# One Substitution at a Time: A Nanobody Against an HPr Family Phosphocarrier Protein

The target is an HPr family phosphocarrier protein from Collinsella.

Target sequence: MIEFSHVISDAEGLHARPVALVASAVHPWESSVTVTCRGASTSARDLMGLMGLCARRGDELAVRVEGPDEEACAAALREVFTF

Starting nanobody, numbered sequentially along the chain: QVQLQESGGGLVAAGGSLRLSCAASGNISSINWMGWYRQAPGKERELVASILINGVTTYADSVKGRFTISRDNAKNTVYLAMASLKPEDTAVYYCAAVSVDTVNWGPPPGSMEEYWGQGTQVTVSS

Here is the predicted structure of the unmutated complex.
Amino acid sequence: MIEFSHVISDAEGLHARPVALVASAVHPWESSVTVTCRGASTSARDLMGLMGLCARRGDELAVRVEGPDEEACAAALREVFTF
Amino acid sequence: QVQLQESGGGLVAAGGSLRLSCAASGNISSINWMGWYRQAPGKERELVASILINGVTTYADSVKGRFTISRDNAKNTVYLAMASLKPEDTAVYYCAAVSVDTVNWGPPPGSMEEYWGQGTQVTVSS
């Protein structure tokens, strides 16, 4: 199990473009990826769930990666949490 | 609808090089991820390399340092430069792409679609 966090700097927050990028980055991996913001959690594979977090600039996203390929998955995901 | 056209496979001596290409056509504006898988006889298909629309790349440990993935966004083409080839690299190489549609708000929600090429054979002789 691997966890990391990211504070959103994008003026539009977690909008459709970063949502699409995160979901695409998770696609090739088998690990479960959970994103939590302000106590609400969703799968990174769930486009509507990510949009529904309504995360804004300054919010902290907690990312949990758990599975057989968790190290490679988490490494790849860290590269896309730049919004 | 997206179509993928692979090219560049063939027979090469160990230590040699090949460059695979995969051109995407059709409704390509939503392609966020492209990558290469390979499958050797009697083995499971494995991810070799991938590249996201923002340029972030991944590599399988077995090819790291020898293979390089790149994309030309103007041509919607992904390349796999393969160097220092080994007999263990012998496989059918498949191009894959993922599109994400986030335009539709409401049911059904945004969706991801996966597309595959037909595969190209790479054979590395010892």

Every structure and every effect on binding described here was computed, not measured in a laboratory.

## 1. Leu52→Gly

This variant changes Leu52, in CDR2 of the binder, to glycine, and it is predicted to bind far worse than the starting design, which remains the template. In the template, Leu52 rests against the target's Leu21, Ser24 and Ala25. With glycine, the model finds no reliable placement for the binder. A likely reason is that glycine has no side chain to fill this largely nonpolar spot.

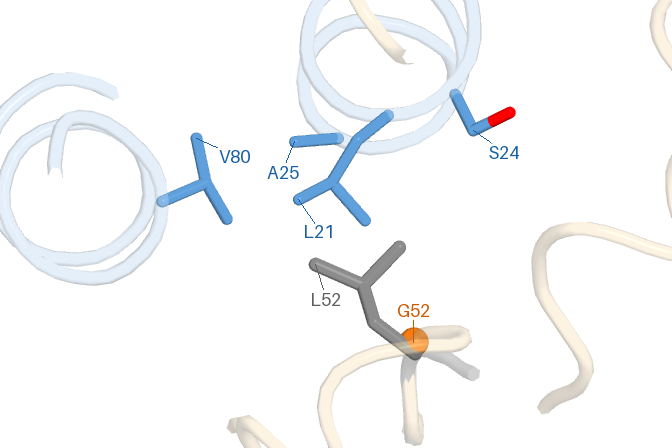
Close-up of Leu52→Gly near target residues Leu21, Ser24, Ala25 and Val80, with the old side chain in gray, the new one in orange and the target in blue. Dashes in these pictures mark polar contacts in a single prediction; the description keeps to bonds found in a majority of the models.

## 2. Thr58→Ser

Here the binder's Thr58, also in CDR2, becomes serine. Predicted binding is weaker, and the template stays unchanged. Thr58 lies against the target's Trp29, whereas the serine variant yields no interface that can be trusted. Serine keeps the hydroxyl but lacks threonine's methyl group, so the loss may reflect a little less nonpolar surface beside the tryptophan.

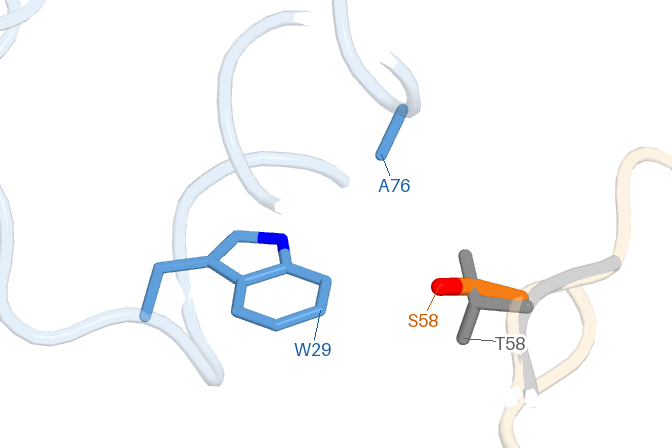
Close-up of Thr58→Ser with target residues Trp29 and Ala76.

## 3. Glu114→Lys

At position 114 in CDR3, a negatively charged glutamate gives way to a positively charged lysine. The variant comes out far ahead in the prediction and becomes the new template. Both side chains hydrogen-bond to the target's His27 and lie against it, so that contact alone doesn't explain the gain. The binder's Trp33 also picks up a contact with the target's Ser24. The reversal of charge may suit this area better, though the contacts cannot confirm it.

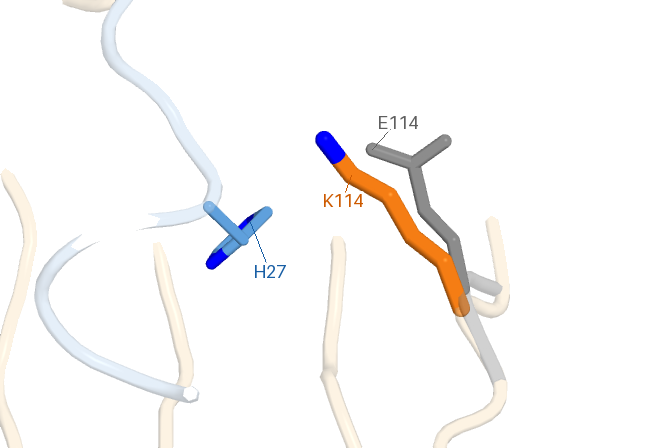
Close-up of Glu114→Lys beside target residue His27.

## 4. Val56→Phe, Thr58→His and Met112→Leu

Three substitutions are combined: two in CDR2 and one in CDR3. Predicted affinity is about the same, so none is carried forward. Phe56 keeps the template's contact with the target's Glu79 and adds Ala76. His58 rests on Trp29, which Thr58 only grazes in this template, and Leu112 stays on Ala23, as Met112 did. The binder's Asn54 gains a side-chain hydrogen bond to the backbone of Glu79, but it loses Leu21, as does Leu52, and Trp33 loses Ser24. These gains and losses may offset one another.

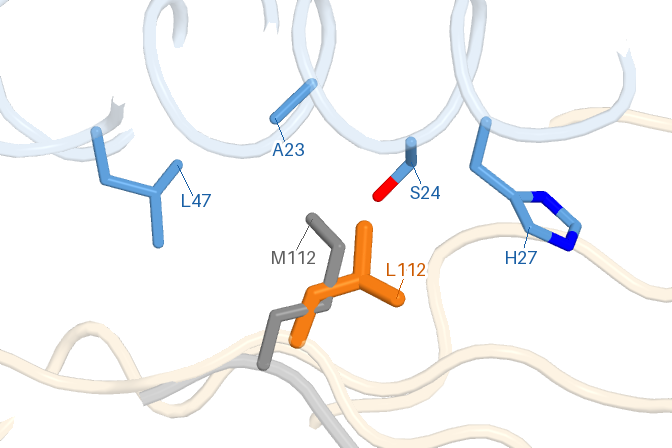
Close-up of Met112→Leu with target residues Ala23, Ser24, His27 and Leu47.

## 5. Val56→His, Pro109→Trp and Met112→Ser

This variant again touches positions 56 and 112, and adds a tryptophan at 109 in CDR3. It is computed to be far less favorable, and the template is kept. Before the change, Val56 meets the target's Glu79 and Met112 meets Ala23, while Pro109 has no lasting contact. Afterward, the predicted interface is too uncertain to interpret. Swapping Met112 for small, polar serine removes nonpolar surface facing Ala23, which may contribute, but the three effects cannot be separated.

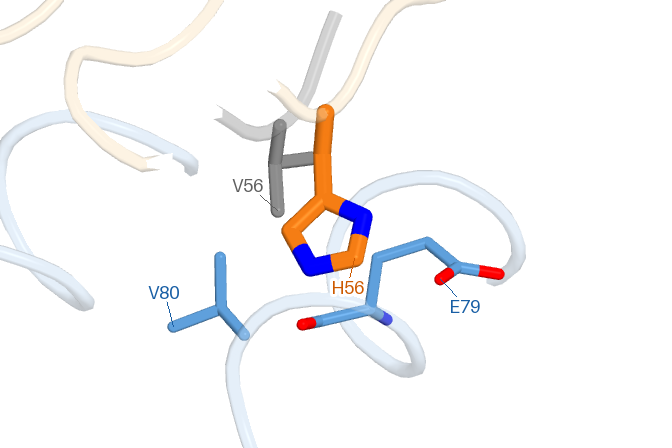
Close-up of Val56→His with target residues Glu79 and Val80.

## 6. Leu52→Gly

The glycine substitution at position 52 returns, now alongside Lys114. Once more the variant is predicted to bind far worse, and the template holds. Leu52 still covers the target's Leu21, Ser24 and Ala25, and its removal again leaves the model without a dependable complex. The improved template evidently doesn't compensate for the missing leucine, which fits the idea that this spot needs a nonpolar side chain.

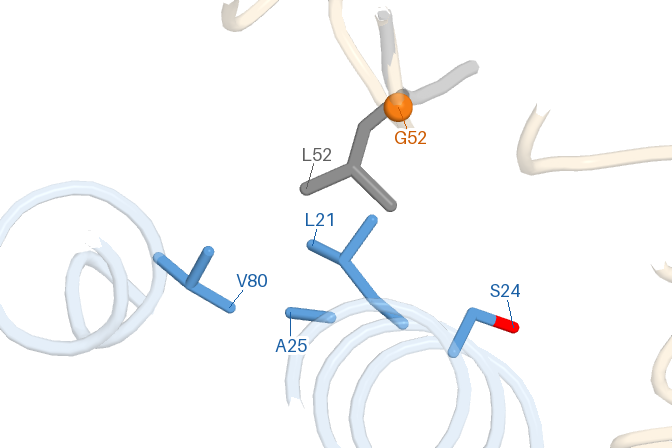
Close-up of Leu52→Gly in the Lys114 background, with target residues Leu21, Ser24, Ala25 and Val80.

## 7. Met112→Leu

Tested alone, leucine in place of Met112 in CDR3 leaves predicted binding essentially level with the template, which is retained. The methionine lies on the target's Ala23, and so does the leucine. Both are nonpolar and similar in size, which probably explains why the exchange makes so little difference.

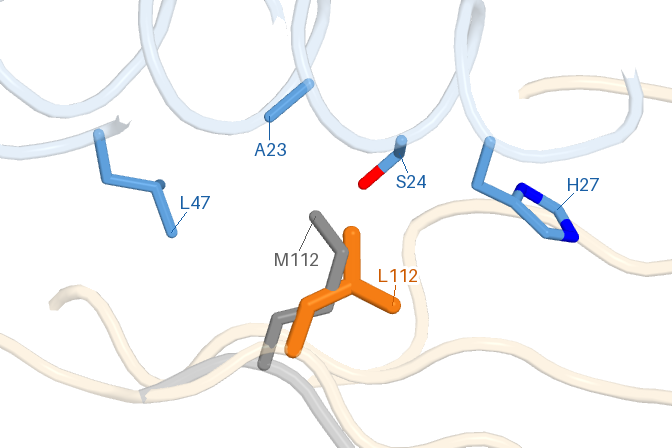
Close-up of Met112→Leu alone, with target residues Ala23, Ser24, His27 and Leu47.

## 8. Pro107→Gly, Ser111→Gly and Lys114→Glu

All three changes fall in CDR3, and together they come out behind in the prediction. The template keeps Pro107, Ser111 and Lys114. Position 107 has no steady partner on the target before or after, and position 111 only skims Leu47 in both models. Glu114 retains the hydrogen bond and the contact with His27. The contacts therefore don't explain the loss. Restoring the negative charge at 114 is a plausible contributor, given the earlier gain from lysine, but the glycines may matter too.

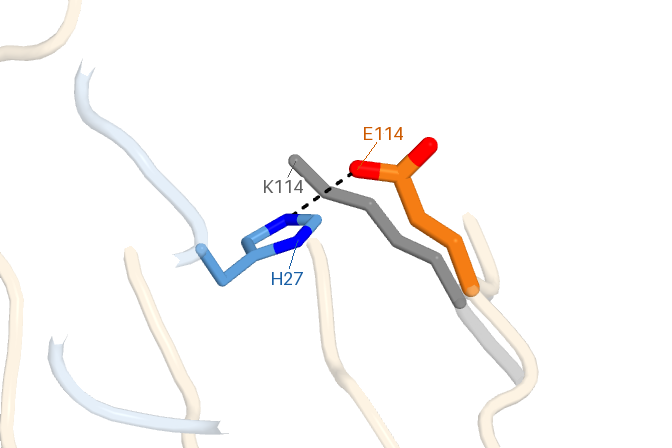
Close-up of Lys114→Glu beside target residue His27.

## 9. Lys114→Gly

This single substitution strips the side chain from position 114. Predicted affinity is far lower, and Lys114 stays in the template. The lysine's hydrogen bond and contact with the target's His27 disappear, and the binder is modeled in a different pose, where Gly114 lies only at the edge of Met48 and Met51. The lost side chain probably removes an anchor that helps hold the template's pose.

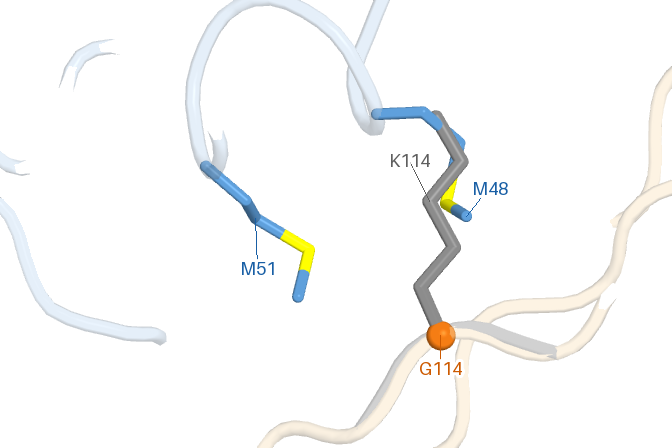
Close-up of Lys114→Gly in the new pose, with target residues Met48 and Met51.

## 10. Leu52→Phe

Position 52 now receives a larger, aromatic side chain. The variant is predicted to bind far worse, so Leu52 is retained. Leucine's contacts with the target's Leu21, Ser24 and Ala25 are not replaced by any phenylalanine contact the model can place with confidence. Since phenylalanine is also nonpolar, its greater size may be the problem.

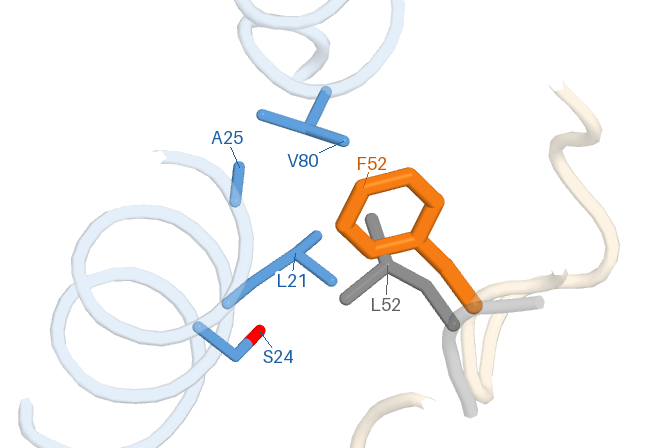
Close-up of Leu52→Phe with target residues Leu21, Ser24, Ala25 and Val80.

## 11. Val56→Phe, Pro108→Tyr and Met112→Leu

Two familiar substitutions are joined by tyrosine at position 108 in CDR3. Predicted binding is stronger, and all three enter the template. Phe56 spreads from the target's Glu79 onto Ala75 and Ala76, Tyr108 reaches Met48 where Pro108 had no steady contact, and Leu112 remains on Ala23. Elsewhere, the binder's Asn32 gains a hydrogen bond and contact with Ser24, and the side chain of Asn54 bonds to the backbone of Glu79. Leu52 gives up Leu21 and Ser24, and Trp33 gives up Ser24. The added aromatic surface may help, but this trial cannot say which substitution matters most.

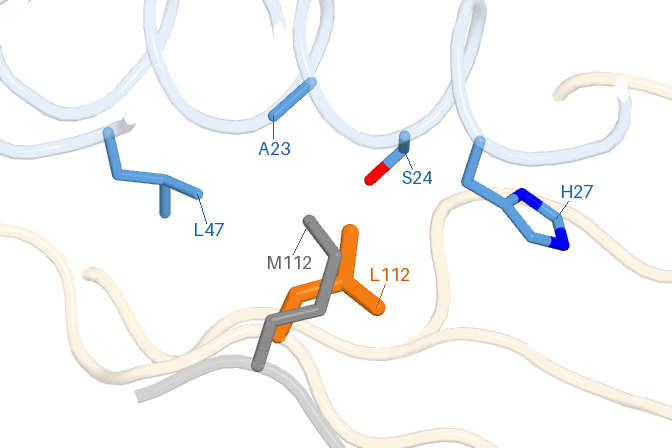
Close-up of Met112→Leu with target residues Ala23, Ser24, His27 and Leu47.

## 12. Asn32→Lys

In CDR1, asparagine 32 becomes lysine. The substitution is computed to be highly unfavorable, and Asn32 remains. In the template, this residue hydrogen-bonds to the target's Ser24 and touches Leu21 as well. The lysine variant gives no trustworthy pose. A longer, charged side chain may be hard to accommodate where the smaller, neutral asparagine fits.

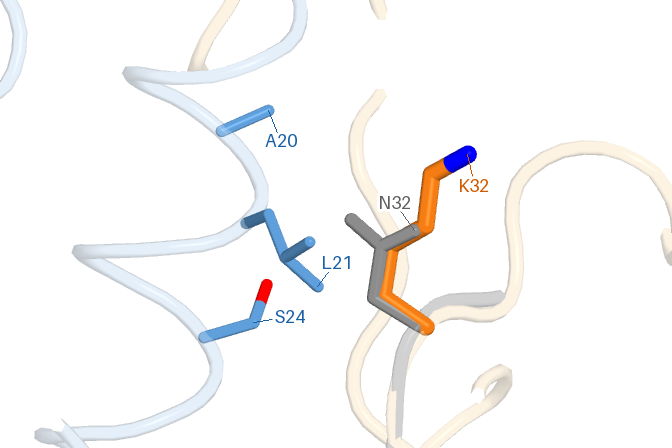
Close-up of Asn32→Lys with target residues Ala20, Leu21 and Ser24.

## 13. Phe56→Val, Tyr108→Gly and Leu112→Met

This variant restores the earlier residues at 56 and 112 and puts glycine at 108. It is predicted to bind worse, so the template keeps Phe56, Tyr108 and Leu112. Val56 touches only the target's Glu79, losing Ala75 and Ala76, and Gly108 loses Met48. Met112 still covers Ala23. The binder's Asn32 lets go of Ser24 and Leu47 leaves Trp29, although Leu52 regains Leu21 and Ser24 and Asn54 regains Leu21. Losing two aromatic side chains may outweigh those returns.

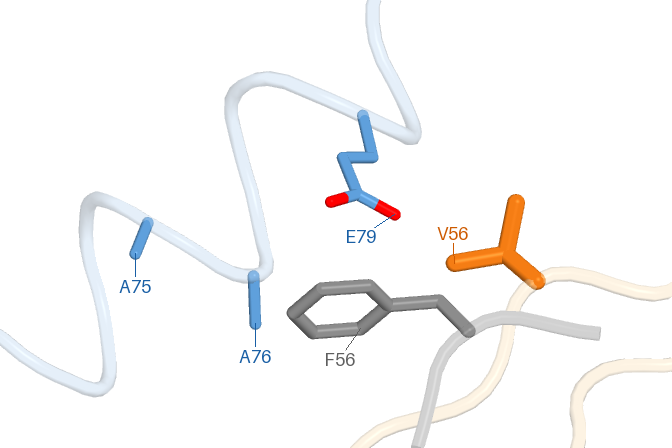
Close-up of Phe56→Val with target residues Ala75, Ala76 and Glu79.

## 14. Pro107→Arg

Proline 107 in CDR3 is replaced by arginine. The variant comes out ahead in the prediction and becomes the template. Yet the residue itself makes only marginal contact with the target's Ala16 and Met51, both before and after. Nearby, the binder's Pro109 gains Met48 while Thr102 loses Ala16. The contacts offer no clear explanation; a small rearrangement of the loop or the added positive charge could be involved.

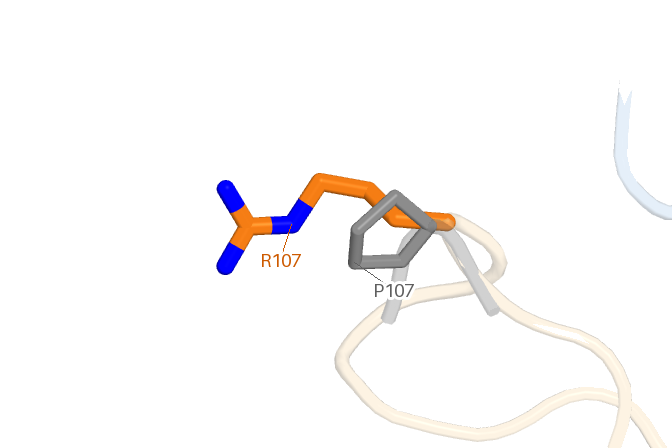
Close-up of Pro107→Arg, with no target residue close enough to be drawn.

## 15. Leu52→Lys

Position 52 is tested with a positively charged side chain. Predicted binding is far weaker, and leucine stays. In this template Leu52 has a smaller footprint, resting on the target's Ala25, but the lysine variant still fails to give a convincing complex. A charge is probably a poor match for this nonpolar contact.

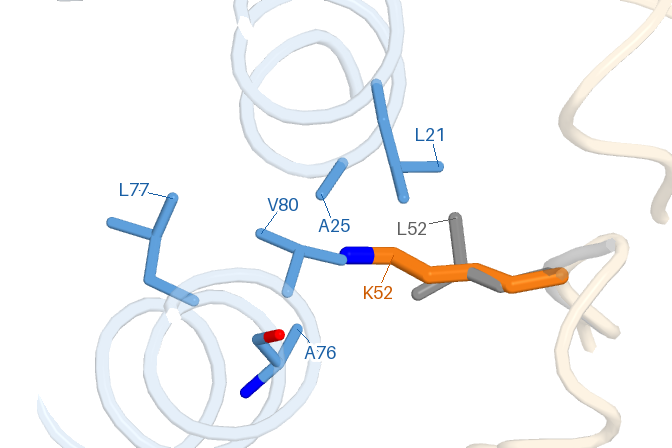
Close-up of Leu52→Lys with target residues Leu21, Ala25, Ala76, Leu77 and Val80.

## 16. Gly106→Tyr, Tyr108→Arg and Gly110→Ala

Three CDR3 positions change together, and the result is predicted to bind worse; none of the substitutions is kept. Arg108 loses the contacts Tyr108 made with the target's Met48 and Met51, and Tyr106 finds no steady partner. Ala110 does settle on Leu47, and the binder's Trp105, Leu52 and Thr102 gain Met48, Ser24 and Ala16 respectively. Against this, Asn32 and Val98 lose Ser24. Replacing an aromatic ring with a charged chain beside two methionines may be costly, though the variant doesn't isolate it.

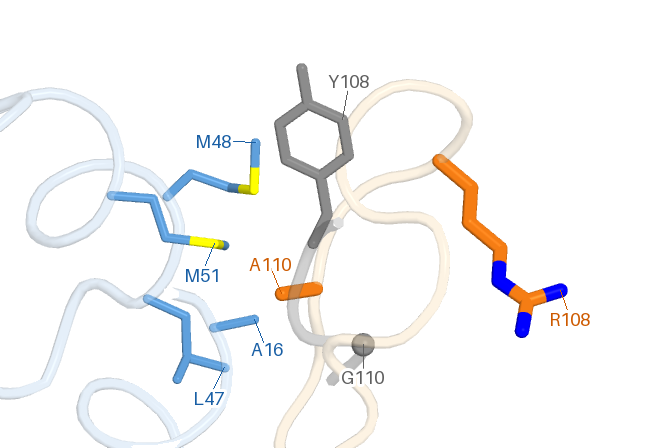
Close-up of Gly110→Ala and Tyr108→Arg with target residues Ala16, Leu47, Met48 and Met51.

## 17. Trp33→Gly, Phe56→Val and Gly106→Arg

This variant alters all three CDRs. It falls far behind in the prediction, leaving the template as it was. Trp33 in CDR1 lies against the target's His27 and Pro28, and Phe56 covers Ala75, Ala76 and Glu79; Gly106 merely brushes Ala16. None of these positions has a well-defined contact in the variant. Removing the large Trp33 side chain is a likely contributor, but the combination hides its share.

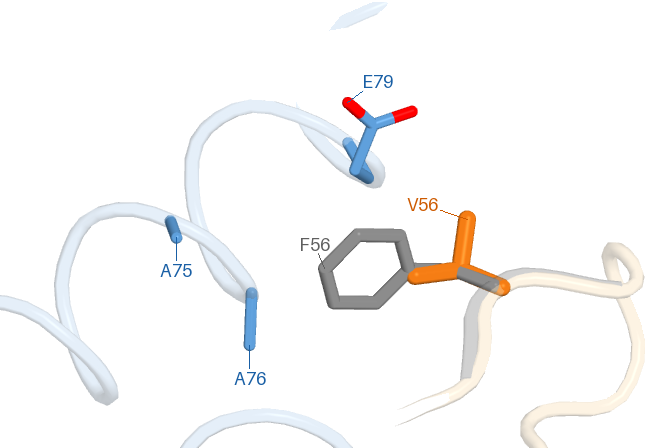
Close-up of Phe56→Val with target residues Ala75, Ala76 and Glu79.

## 18. Phe56→Tyr, Leu112→Pro and Lys114→Asn

One CDR2 and two CDR3 substitutions are made together. Predicted affinity is far lower, and all three template residues stay. Phe56 sits on the target's Ala75, Ala76 and Glu79, Leu112 on Ala23, and Lys114 both touches and hydrogen-bonds to His27. The model cannot say with confidence where their replacements go. Asparagine is shorter than lysine and uncharged, which may weaken the His27 anchor, but any of the three could be responsible.

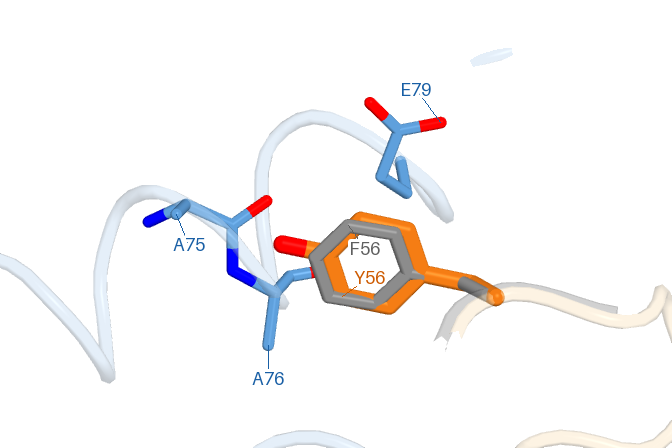
Close-up of Phe56→Tyr with target residues Ala75, Ala76 and Glu79.

## 19. Leu112→Pro

Proline now replaces Leu112 by itself. The substitution is computed to be far less favorable, and leucine remains. The binder's pose shifts: Pro112 meets the target's Leu47 instead of Ala23, Asn32 loses both its hydrogen bond and its contact with Ser24, and Trp33 loses His27. Proline is nonpolar but rigid, so it may disturb the loop that leucine allows.

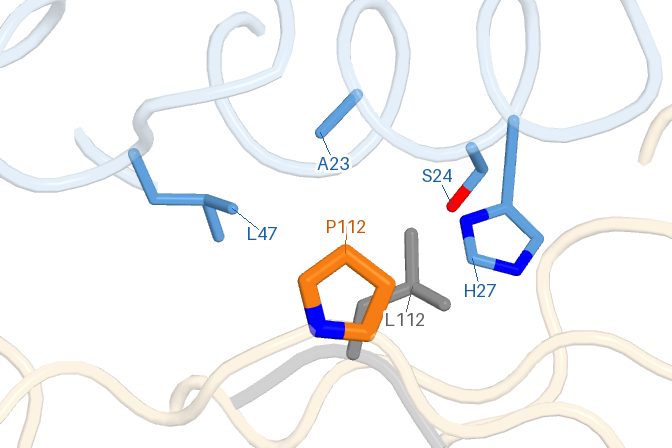
Close-up of Leu112→Pro with target residues Ala23, Ser24, His27 and Leu47.

## The best design

The overall best is the variant from trial 14. It carries Val56→Phe, Pro107→Arg, Pro108→Tyr, Met112→Leu and Glu114→Lys, and it is predicted to bind far better than the starting nanobody.

Final sequence: QVQLQESGGGLVAAGGSLRLSCAASGNISSINWMGWYRQAPGKERELVASILINGFTTYADSVKGRFTISRDNAKNTVYLAMASLKPEDTAVYYCAAVSVDTVNWGRYPGSLEKYWGQGTQVTVSS

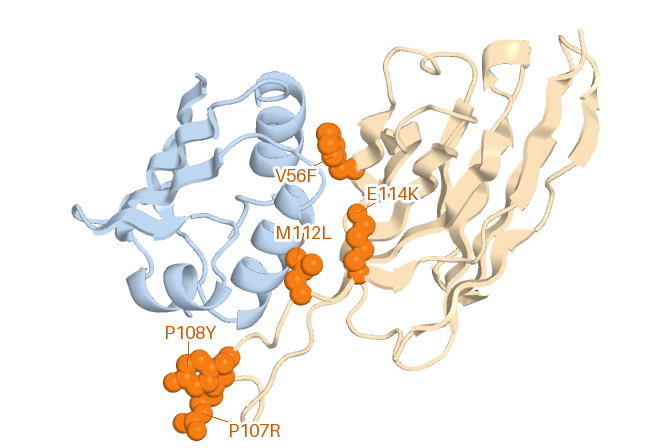
The whole final complex, with the target in pale blue, the binder in pale orange and the side chains that differ from the start shown as orange spheres.

## What this target wants from a binder

The predictions favor a largely nonpolar binder surface with a few well-placed polar contacts. The clearest requirement is leucine at position 52, near the target's Leu21, Ser24 and Ala25: glycine, phenylalanine and lysine all fare far worse there. At 112, facing Ala23, leucine and methionine are interchangeable, while proline is strongly disfavored. Serine appears there only in a failed combination.

At 114, beside His27, lysine is favored over glutamate, and glycine is far worse. Because glutamate makes the same contacts, the advantage of positive charge is an inference. Asparagine at 32 is worth keeping for its contact with Ser24, since lysine there is strongly disfavored. Threonine at 58 is preferred to serine near Trp29; histidine appears only in a combination that changes little.

Aromatic residues at 56, over Ala75, Ala76 and Glu79, and at 108, by Met48 and Met51, belong to the best design, but their separate contributions are unresolved. Trp33, against His27 and Pro28, also looks worth keeping, though its loss was tested only alongside other changes. Arginine at 107 is favored on its own, without a contact that explains why.

What the predictions advise against is stripping side chains from 52 or 114, placing a charge at 52, or putting proline at 112.